Interviewer: The target is an HMA domain-containing protein from Sporocytophaga: METLQFKTNIKCGACVEKAGKALDEASEIKEWNVDINSNDKILTVKGDNISQEVVQKTLDKAGYKIVS

The starting binder is a nanobody, numbered sequentially along its chain: QVQLQESGGGLVQAGGSLTLSCAVSGLKSDSYGGGWFRQAPGKEREFVAAISRSGDSTYYTDSVKGRFTISRDNAKNTVFLQMNSLKPEDTAVYYCAAIYGSGLRFWREEKYVHYWGQGTQVTVSS

The predicted pose of the binder on its target:
């Protein structure tokens, strides 16, 4: 079980709902959280065989991205 | 802004019951996991209970299993902690907490909790 963190553009509750549906569907991602109250909108993911590429592709499906 | 406001704390005799409530604003009711921590005087804040976004899954620290029940009412955007069979060692400030995400493993590490209430005092007299 790996834990990775990313800065994102997931800015609001509706954004989390949409991004969360895509995150829930990715088999590598077992659990996730997003701190939308912070400036960086940090997404934390837990799972097996997670990479930045997996997360980036997953967020792209929902119209969101890793920032910086 | 996100605000978590606890209520229901107070003084109660050992063996008694209290219900804590946490009114949540600034988060959509089905988009966050809810939880409770507590901090007794001179001790570290410890996890008590958590409930998933849907309410289908709950998790409790061992010392409260069978006595405490966490629940939620998503229509009111409120998380509850029913505390039964209270003991003097349950005396603490109880904090409502929220995580915007899925899963219950994040509750094992306080650093992943992004939203906290101000705390409500629960005092259990012997």

Designer: Nothing here has been measured, so every structure and every change in binding is a model's prediction.

Interviewer: What does Arg105→Ser do in the binder's CDR3 loop?

Designer: Predicted affinity rises, and this mutant becomes the working design. Arginine forms a salt bridge with target Glu31 but also lies against positively charged Lys46. Serine keeps the backbone hydrogen bond to Glu31, and its hydroxyl bonds to both residues. Binder Ser102 and Tyr115 also gain hydrogen bonds to the target backbone. A small neutral group may suit this mixed-charge spot, at least in the present pose.

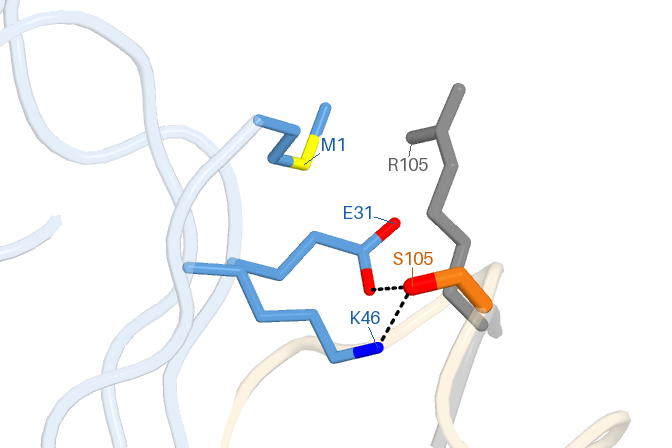
Arg105→Ser near target Glu31 and Lys46, with the old side chain gray, the new one orange and target residues blue. Each close-up shows one of several predicted models, with close polar atoms joined by dashes; only those that persist from model to model count as bonds in the text.

Interviewer: And Tyr100→Leu, in the same loop?

Designer: Predicted affinity holds about level, so tyrosine stays. Leucine still rests against target Gly13 and Val16, but gives up the contact with Ile36 and the hydrogen bonds to the Gly13 and Val34 backbones. Binder His114 picks up Ile36 and Val34, which may compensate.

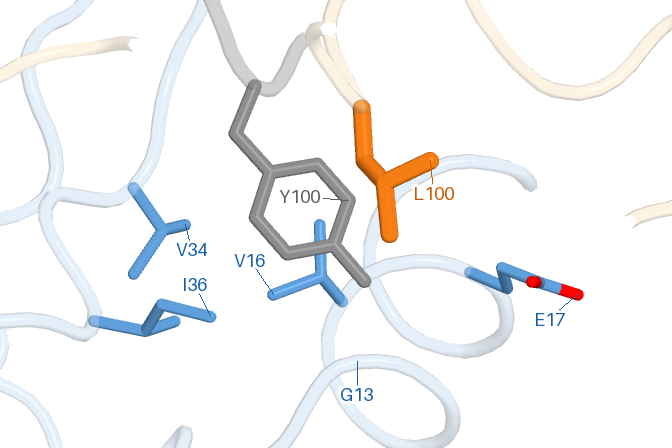
Tyr100→Leu with target Gly13, Val16, Glu17, Val34 and Ile36.

Interviewer: What about His114→Arg, toward the end of CDR3?

Designer: There is little change in predicted affinity, and histidine remains. It lies against target Asp35, whereas arginine hydrogen-bonds to Asn37. Elsewhere, binder Tyr100 and Ser102 lose bonds to the target backbone, while binder Arg53 gains one. The gains and losses appear to cancel.

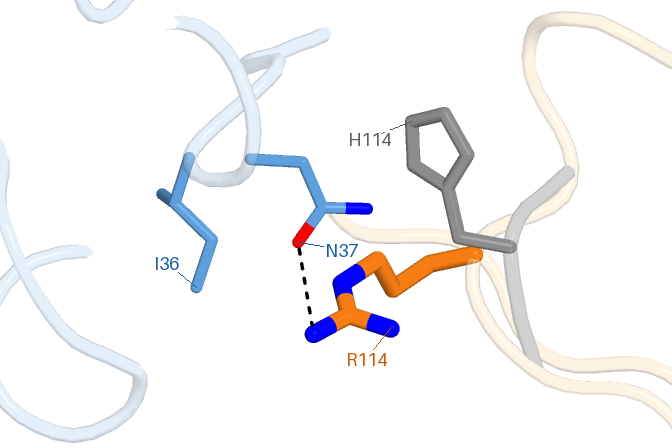
His114→Arg near target Ile36 and Asn37, with the old binder laid onto the new pose.

Interviewer: How does Gly103→Ser in CDR3 fare?

Designer: Predicted affinity falls, so glycine is kept. It only grazes target Glu31, and serine adds a hydrogen bond there. But binder Ser105 loses its backbone bond to that glutamate, and binder Asp30 comes close to target Glu17, another negative charge. The loop may need a backbone shape that comes more easily to glycine.

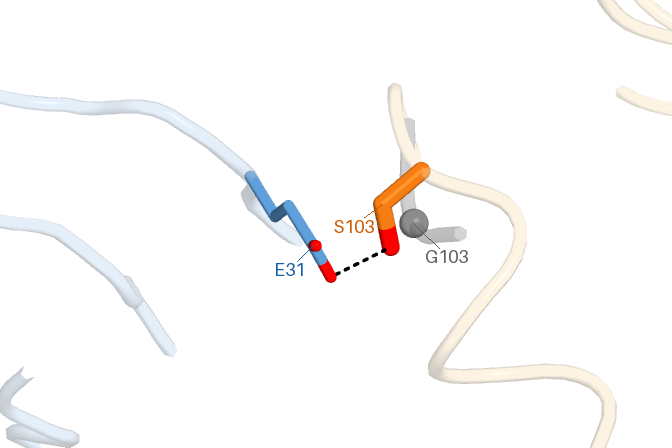
Gly103→Ser beside target Glu31.

Interviewer: Suppose we take Ile99→Asn, early in CDR3.

Designer: That raises predicted affinity and gives a new working design. Isoleucine merely leans on target Asn33, while asparagine hydrogen-bonds to it, plausibly a better match for a polar amide. The pose also shifts. Binder Lys111 reaches target Asp35 and Asn37, and binder Tyr100 meets Glu17 while losing Ile36 and its hydrogen bonds to Gly13 and Val34. The gain may therefore come partly from the rearrangement.

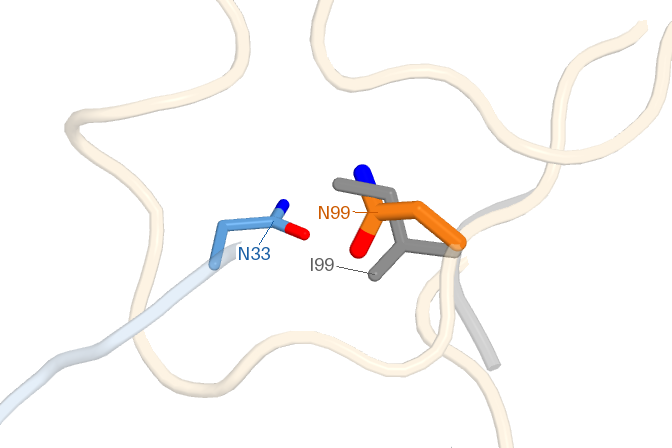
Ile99→Asn at target Asn33, with the old binder laid onto the new pose.

Interviewer: What happens with Ser102→Gly, in the middle of the loop?

Designer: Predicted affinity falls, and serine stays. The backbone pairing with target Trp32 survives, but serine's other hydrogen bonds and its packing against that residue disappear. Binder Asn99 also loses its bond to target Asn33. A side chain here probably helps steady the loop along the target's strand.

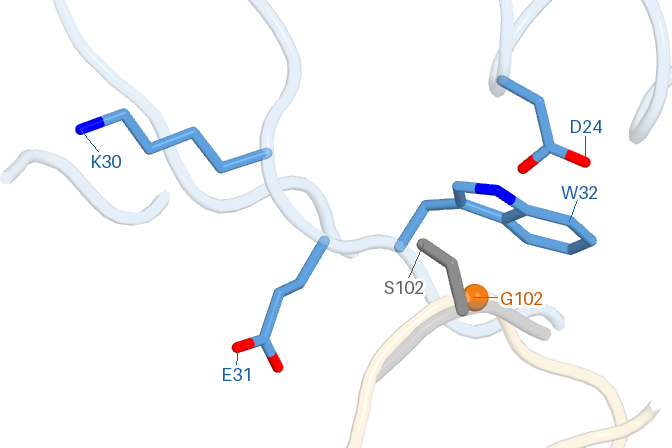
Ser102→Gly with target Asp24, Lys30, Glu31 and Trp32.

Interviewer: And its neighbor, with Gly101→Pro?

Designer: Predicted affinity falls sharply, and the mutation is dropped. Glycine sits lightly against target Trp32 and Asn33, while the mutant has no reliable placement on the target. Proline restricts the backbone and removes its amide hydrogen, either of which could upset this stretch.

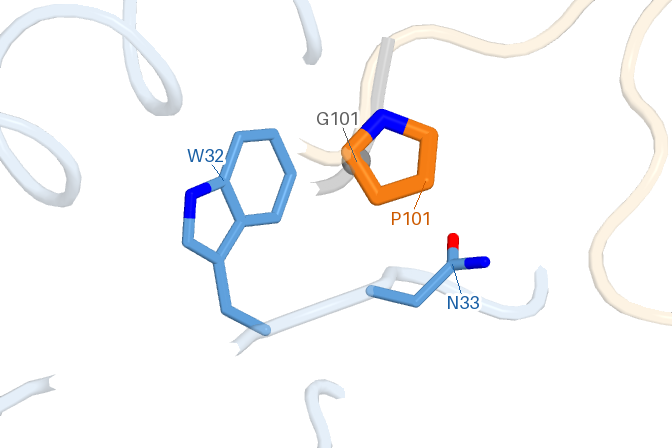
Gly101→Pro beside target Trp32 and Asn33.

Interviewer: What does Ser102→Leu give?

Designer: A rise in predicted affinity, making it the working design. Leucine keeps the backbone pairing with target Trp32. It gives up serine's other hydrogen bonds, but nestles against Lys30 and Glu31 as well as the tryptophan. Together with the glycine result, this suggests that covering the surface matters more here than offering a hydroxyl.

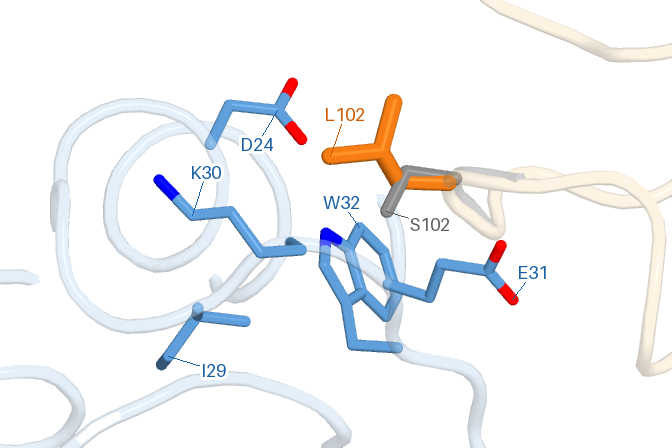
Ser102→Leu with target Asp24, Ile29, Lys30, Glu31 and Trp32.

Interviewer: How about Leu104→Ser, further along CDR3?

Designer: Predicted affinity falls, so leucine is retained. Either side chain only brushes target Glu31. Binder Leu102 loses its contact with that glutamate, while Ser105 gains contacts with it and with target Lys46. These changes don't clearly explain the result.

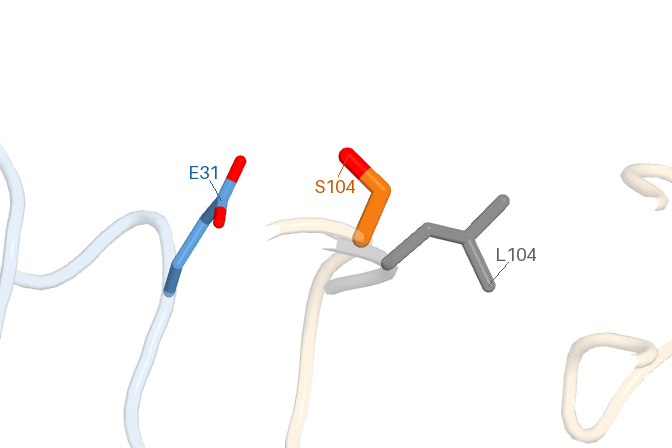
Leu104→Ser near target Glu31.

Interviewer: What comes of Val113→Trp, late in CDR3?

Designer: A steep fall in predicted affinity, so valine stays. It makes only a glancing contact with target Asn37, yet with tryptophan the complex can't be modelled with confidence. The bulky ring may disturb the loop's own fold, though the contacts can't establish that.

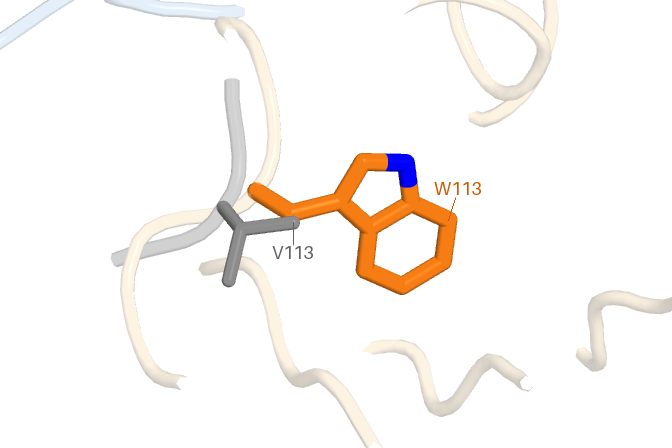
Val113→Trp, with no target residue close enough to be drawn.

Interviewer: And Gly101→Phe?

Designer: Predicted affinity falls a long way, and glycine remains. Its light contact with target Trp32 and Asn33 gives way to an uncertain pose, as it does with proline. Both results suggest that this position has little room for a side chain or needs glycine's backbone freedom.

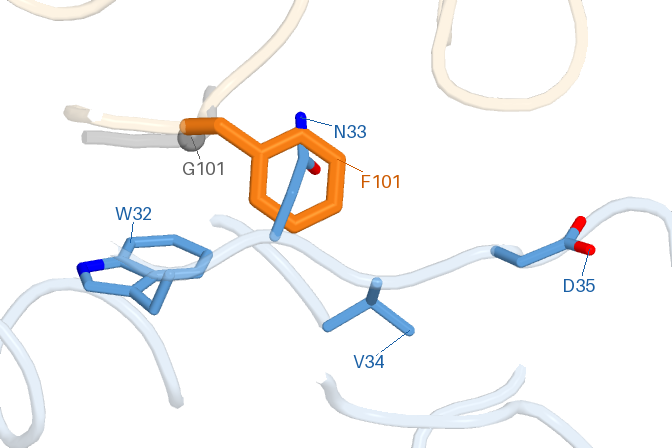
Gly101→Phe near target Trp32, Asn33, Val34 and Asp35, with the mutant laid onto the earlier design's pose.

Interviewer: Where does Tyr100→Met leave things?

Designer: Predicted affinity falls, and tyrosine is kept. Its ring spans target Gly13, Val16 and Glu17 on a helix, while methionine reaches only Val16 and Glu17. Binder Tyr112 also loses its hydrogen bond to target Thr44. Leucine, tolerated in the earlier pose, keeps Gly13, so covering that patch may matter more than being aromatic.

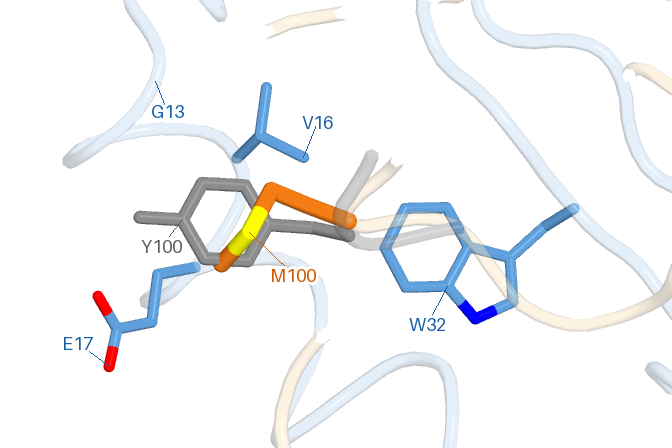
Tyr100→Met with target Gly13, Val16, Glu17 and Trp32.

Interviewer: What does Gly103→Ser do now, with Asn99 and Leu102 in the binder?

Designer: This time predicted affinity falls heavily, so glycine stays again. It still just skims target Glu31, and the serine mutant finds no dependable pose. Losses in both settings support the idea that glycine serves the loop's shape.

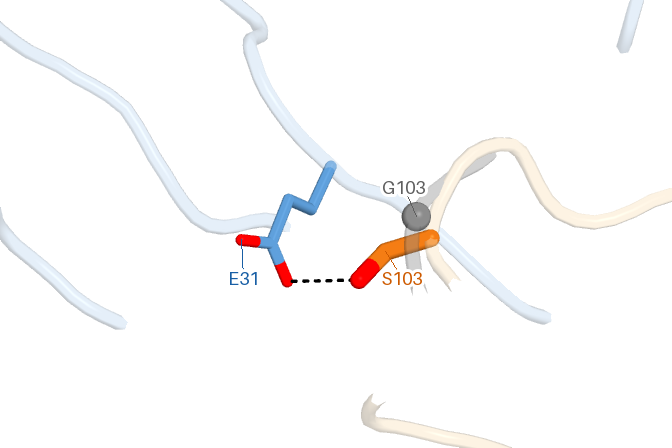
Gly103→Ser near target Glu31.

Interviewer: What about Phe106→Val, also in CDR3?

Designer: The fall in predicted affinity is large, and the mutation is set aside. Phenylalanine lies across target Glu31, Trp32, Asn33, Thr44 and Lys46, bridging neighboring strands. Valine reaches only Asn33. It is hydrophobic too, but apparently too short to cover that surface, and a new backbone bond from binder Tyr112 to target Asn33 doesn't make up for it.

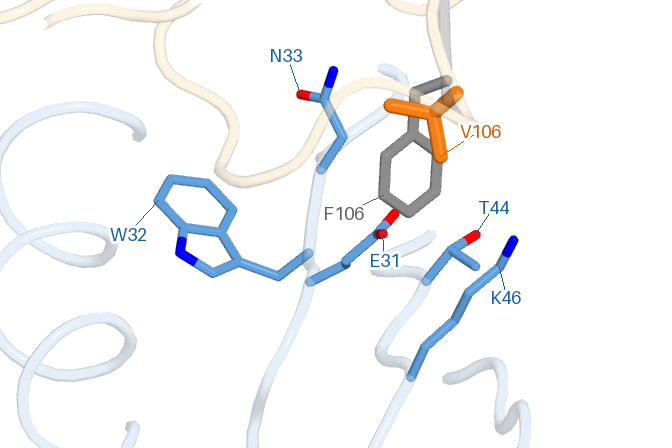
Phe106→Val with target Glu31, Trp32, Asn33, Thr44 and Lys46.

Interviewer: And Ser105→Arg, which restores the starting residue?

Designer: Predicted affinity rises, and this becomes the working design. Serine's hydrogen bonds to target Glu31 and Lys46 go, and arginine makes no lasting contact in their place. Binder Leu102 also loses Glu31, and Phe106 loses Lys46, so the contacts don't explain the gain. The preference at 105 seems to depend on its surroundings, which now include Asn99, Leu102 and a shifted pose.

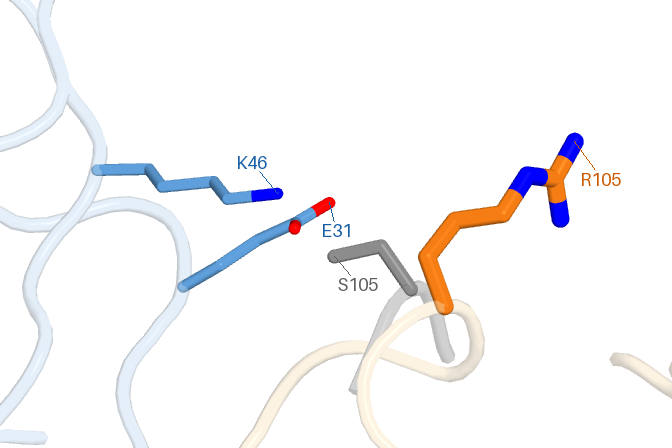
Ser105→Arg near target Glu31 and Lys46.

Interviewer: Over in CDR2, what is the effect of Arg53→Gly?

Designer: Predicted affinity falls steeply, so arginine is kept. It forms a salt bridge with target Asp24, which glycine cannot supply, and the mutant's position on the target becomes uncertain. That charge pair plausibly anchors the binder at a point outside CDR3.

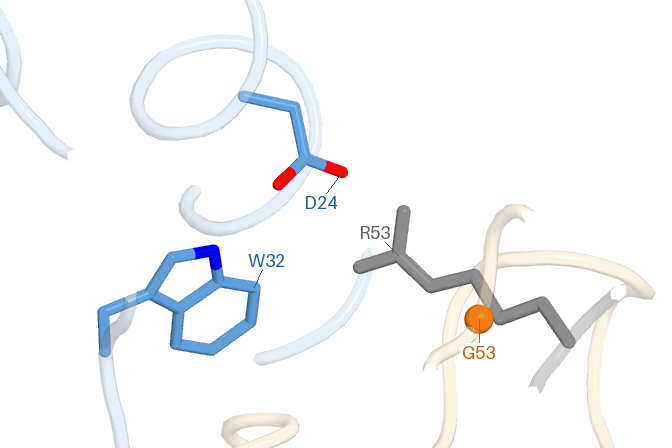
Arg53→Gly with target Asp24 and Trp32.

Interviewer: How does Leu104→Ser fare with arginine back at 105?

Designer: It brings a large fall in predicted affinity, and leucine stays. Neither residue at 104 holds a contact with the target. However, binder Tyr112 loses target Val34 and Thr44, while binder Arg105 gains a salt bridge to Glu31 but comes near the like charge of Lys46. Since serine loses in both settings, leucine may support the loop from within.

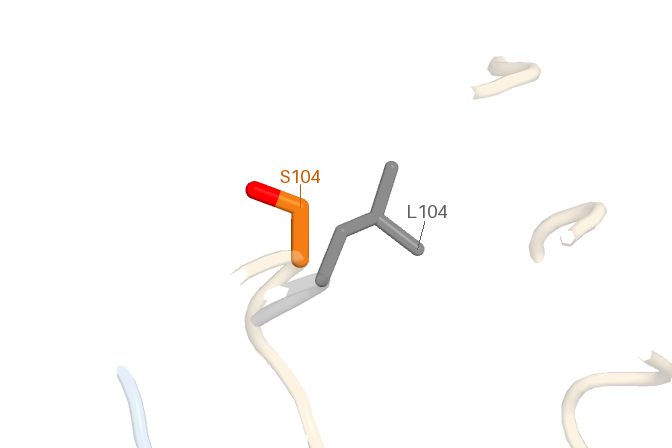
Leu104→Ser, with no target residue close enough to be drawn.

Interviewer: And Tyr115→Thr, at the end of CDR3?

Designer: Predicted affinity falls markedly, and tyrosine remains. It lightly touches target Gly13 and Ala14, while threonine makes no consistent contact. Binder Tyr112 again loses its bond to target Thr44, and Arg105 again pairs with Glu31. So little direct contact is lost that the ring's role may be to hold the loop in place.

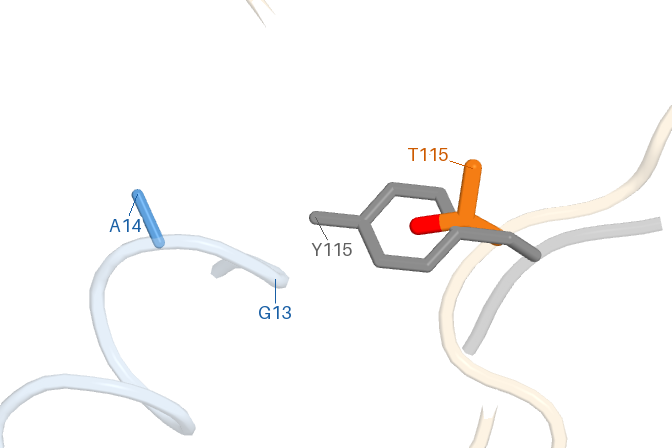
Tyr115→Thr near target Gly13 and Ala14.

Interviewer: Which design comes out best overall?

Designer: The one carrying Ile99→Asn and Leu in place of Ser102, with position 105 back at arginine. Its predicted affinity is far above that of the start, and its interface is modelled with confidence.

Its sequence is: QVQLQESGGGLVQAGGSLTLSCAVSGLKSDSYGGGWFRQAPGKEREFVAAISRSGDSTYYTDSVKGRFTISRDNAKNTVFLQMNSLKPEDTAVYYCAANYGLGLRFWREEKYVHYWGQGTQVTVSS

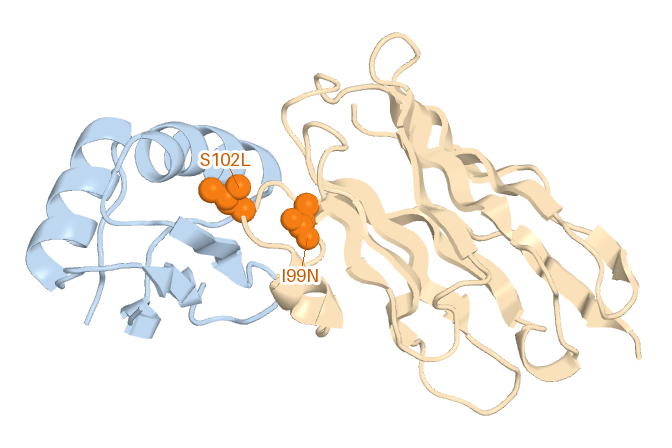
The whole final complex, with the target pale blue, the binder pale orange and the side chains that differ from the start as orange spheres.

Interviewer: What does this target want from a binder?

Designer: The predictions favor a CDR3 laid along the target strand from Glu31 to Asp35. On the binder, that means a hydrogen-bonding amide at 99 for target Asn33, a leucine-like side chain at 102 that covers Trp32 while the backbones pair, and a broad ring at 106 reaching across to Thr44. Position 100 does best with a side chain covering the target helix around Gly13 and Val16, and 53 with a positive charge facing Asp24.

Binder Lys111, Tyr112 and His114 complete the interface, meeting the target from Asn33 to Asn37, with Tyr112 also bonding to Thr44 and His114 resting on Val16. Positions 111 and 112 are never varied, so their preferences remain open.

The predictions argue against replacing binder Gly101 or Gly103, adding bulk at 113, or shrinking Leu104 or Tyr115, although these residues have little contact with the target. Nor do they reliably reward extra polar bonds to target Glu31, which appear in several losing mutants. Preserving the loop's shape seems to matter more.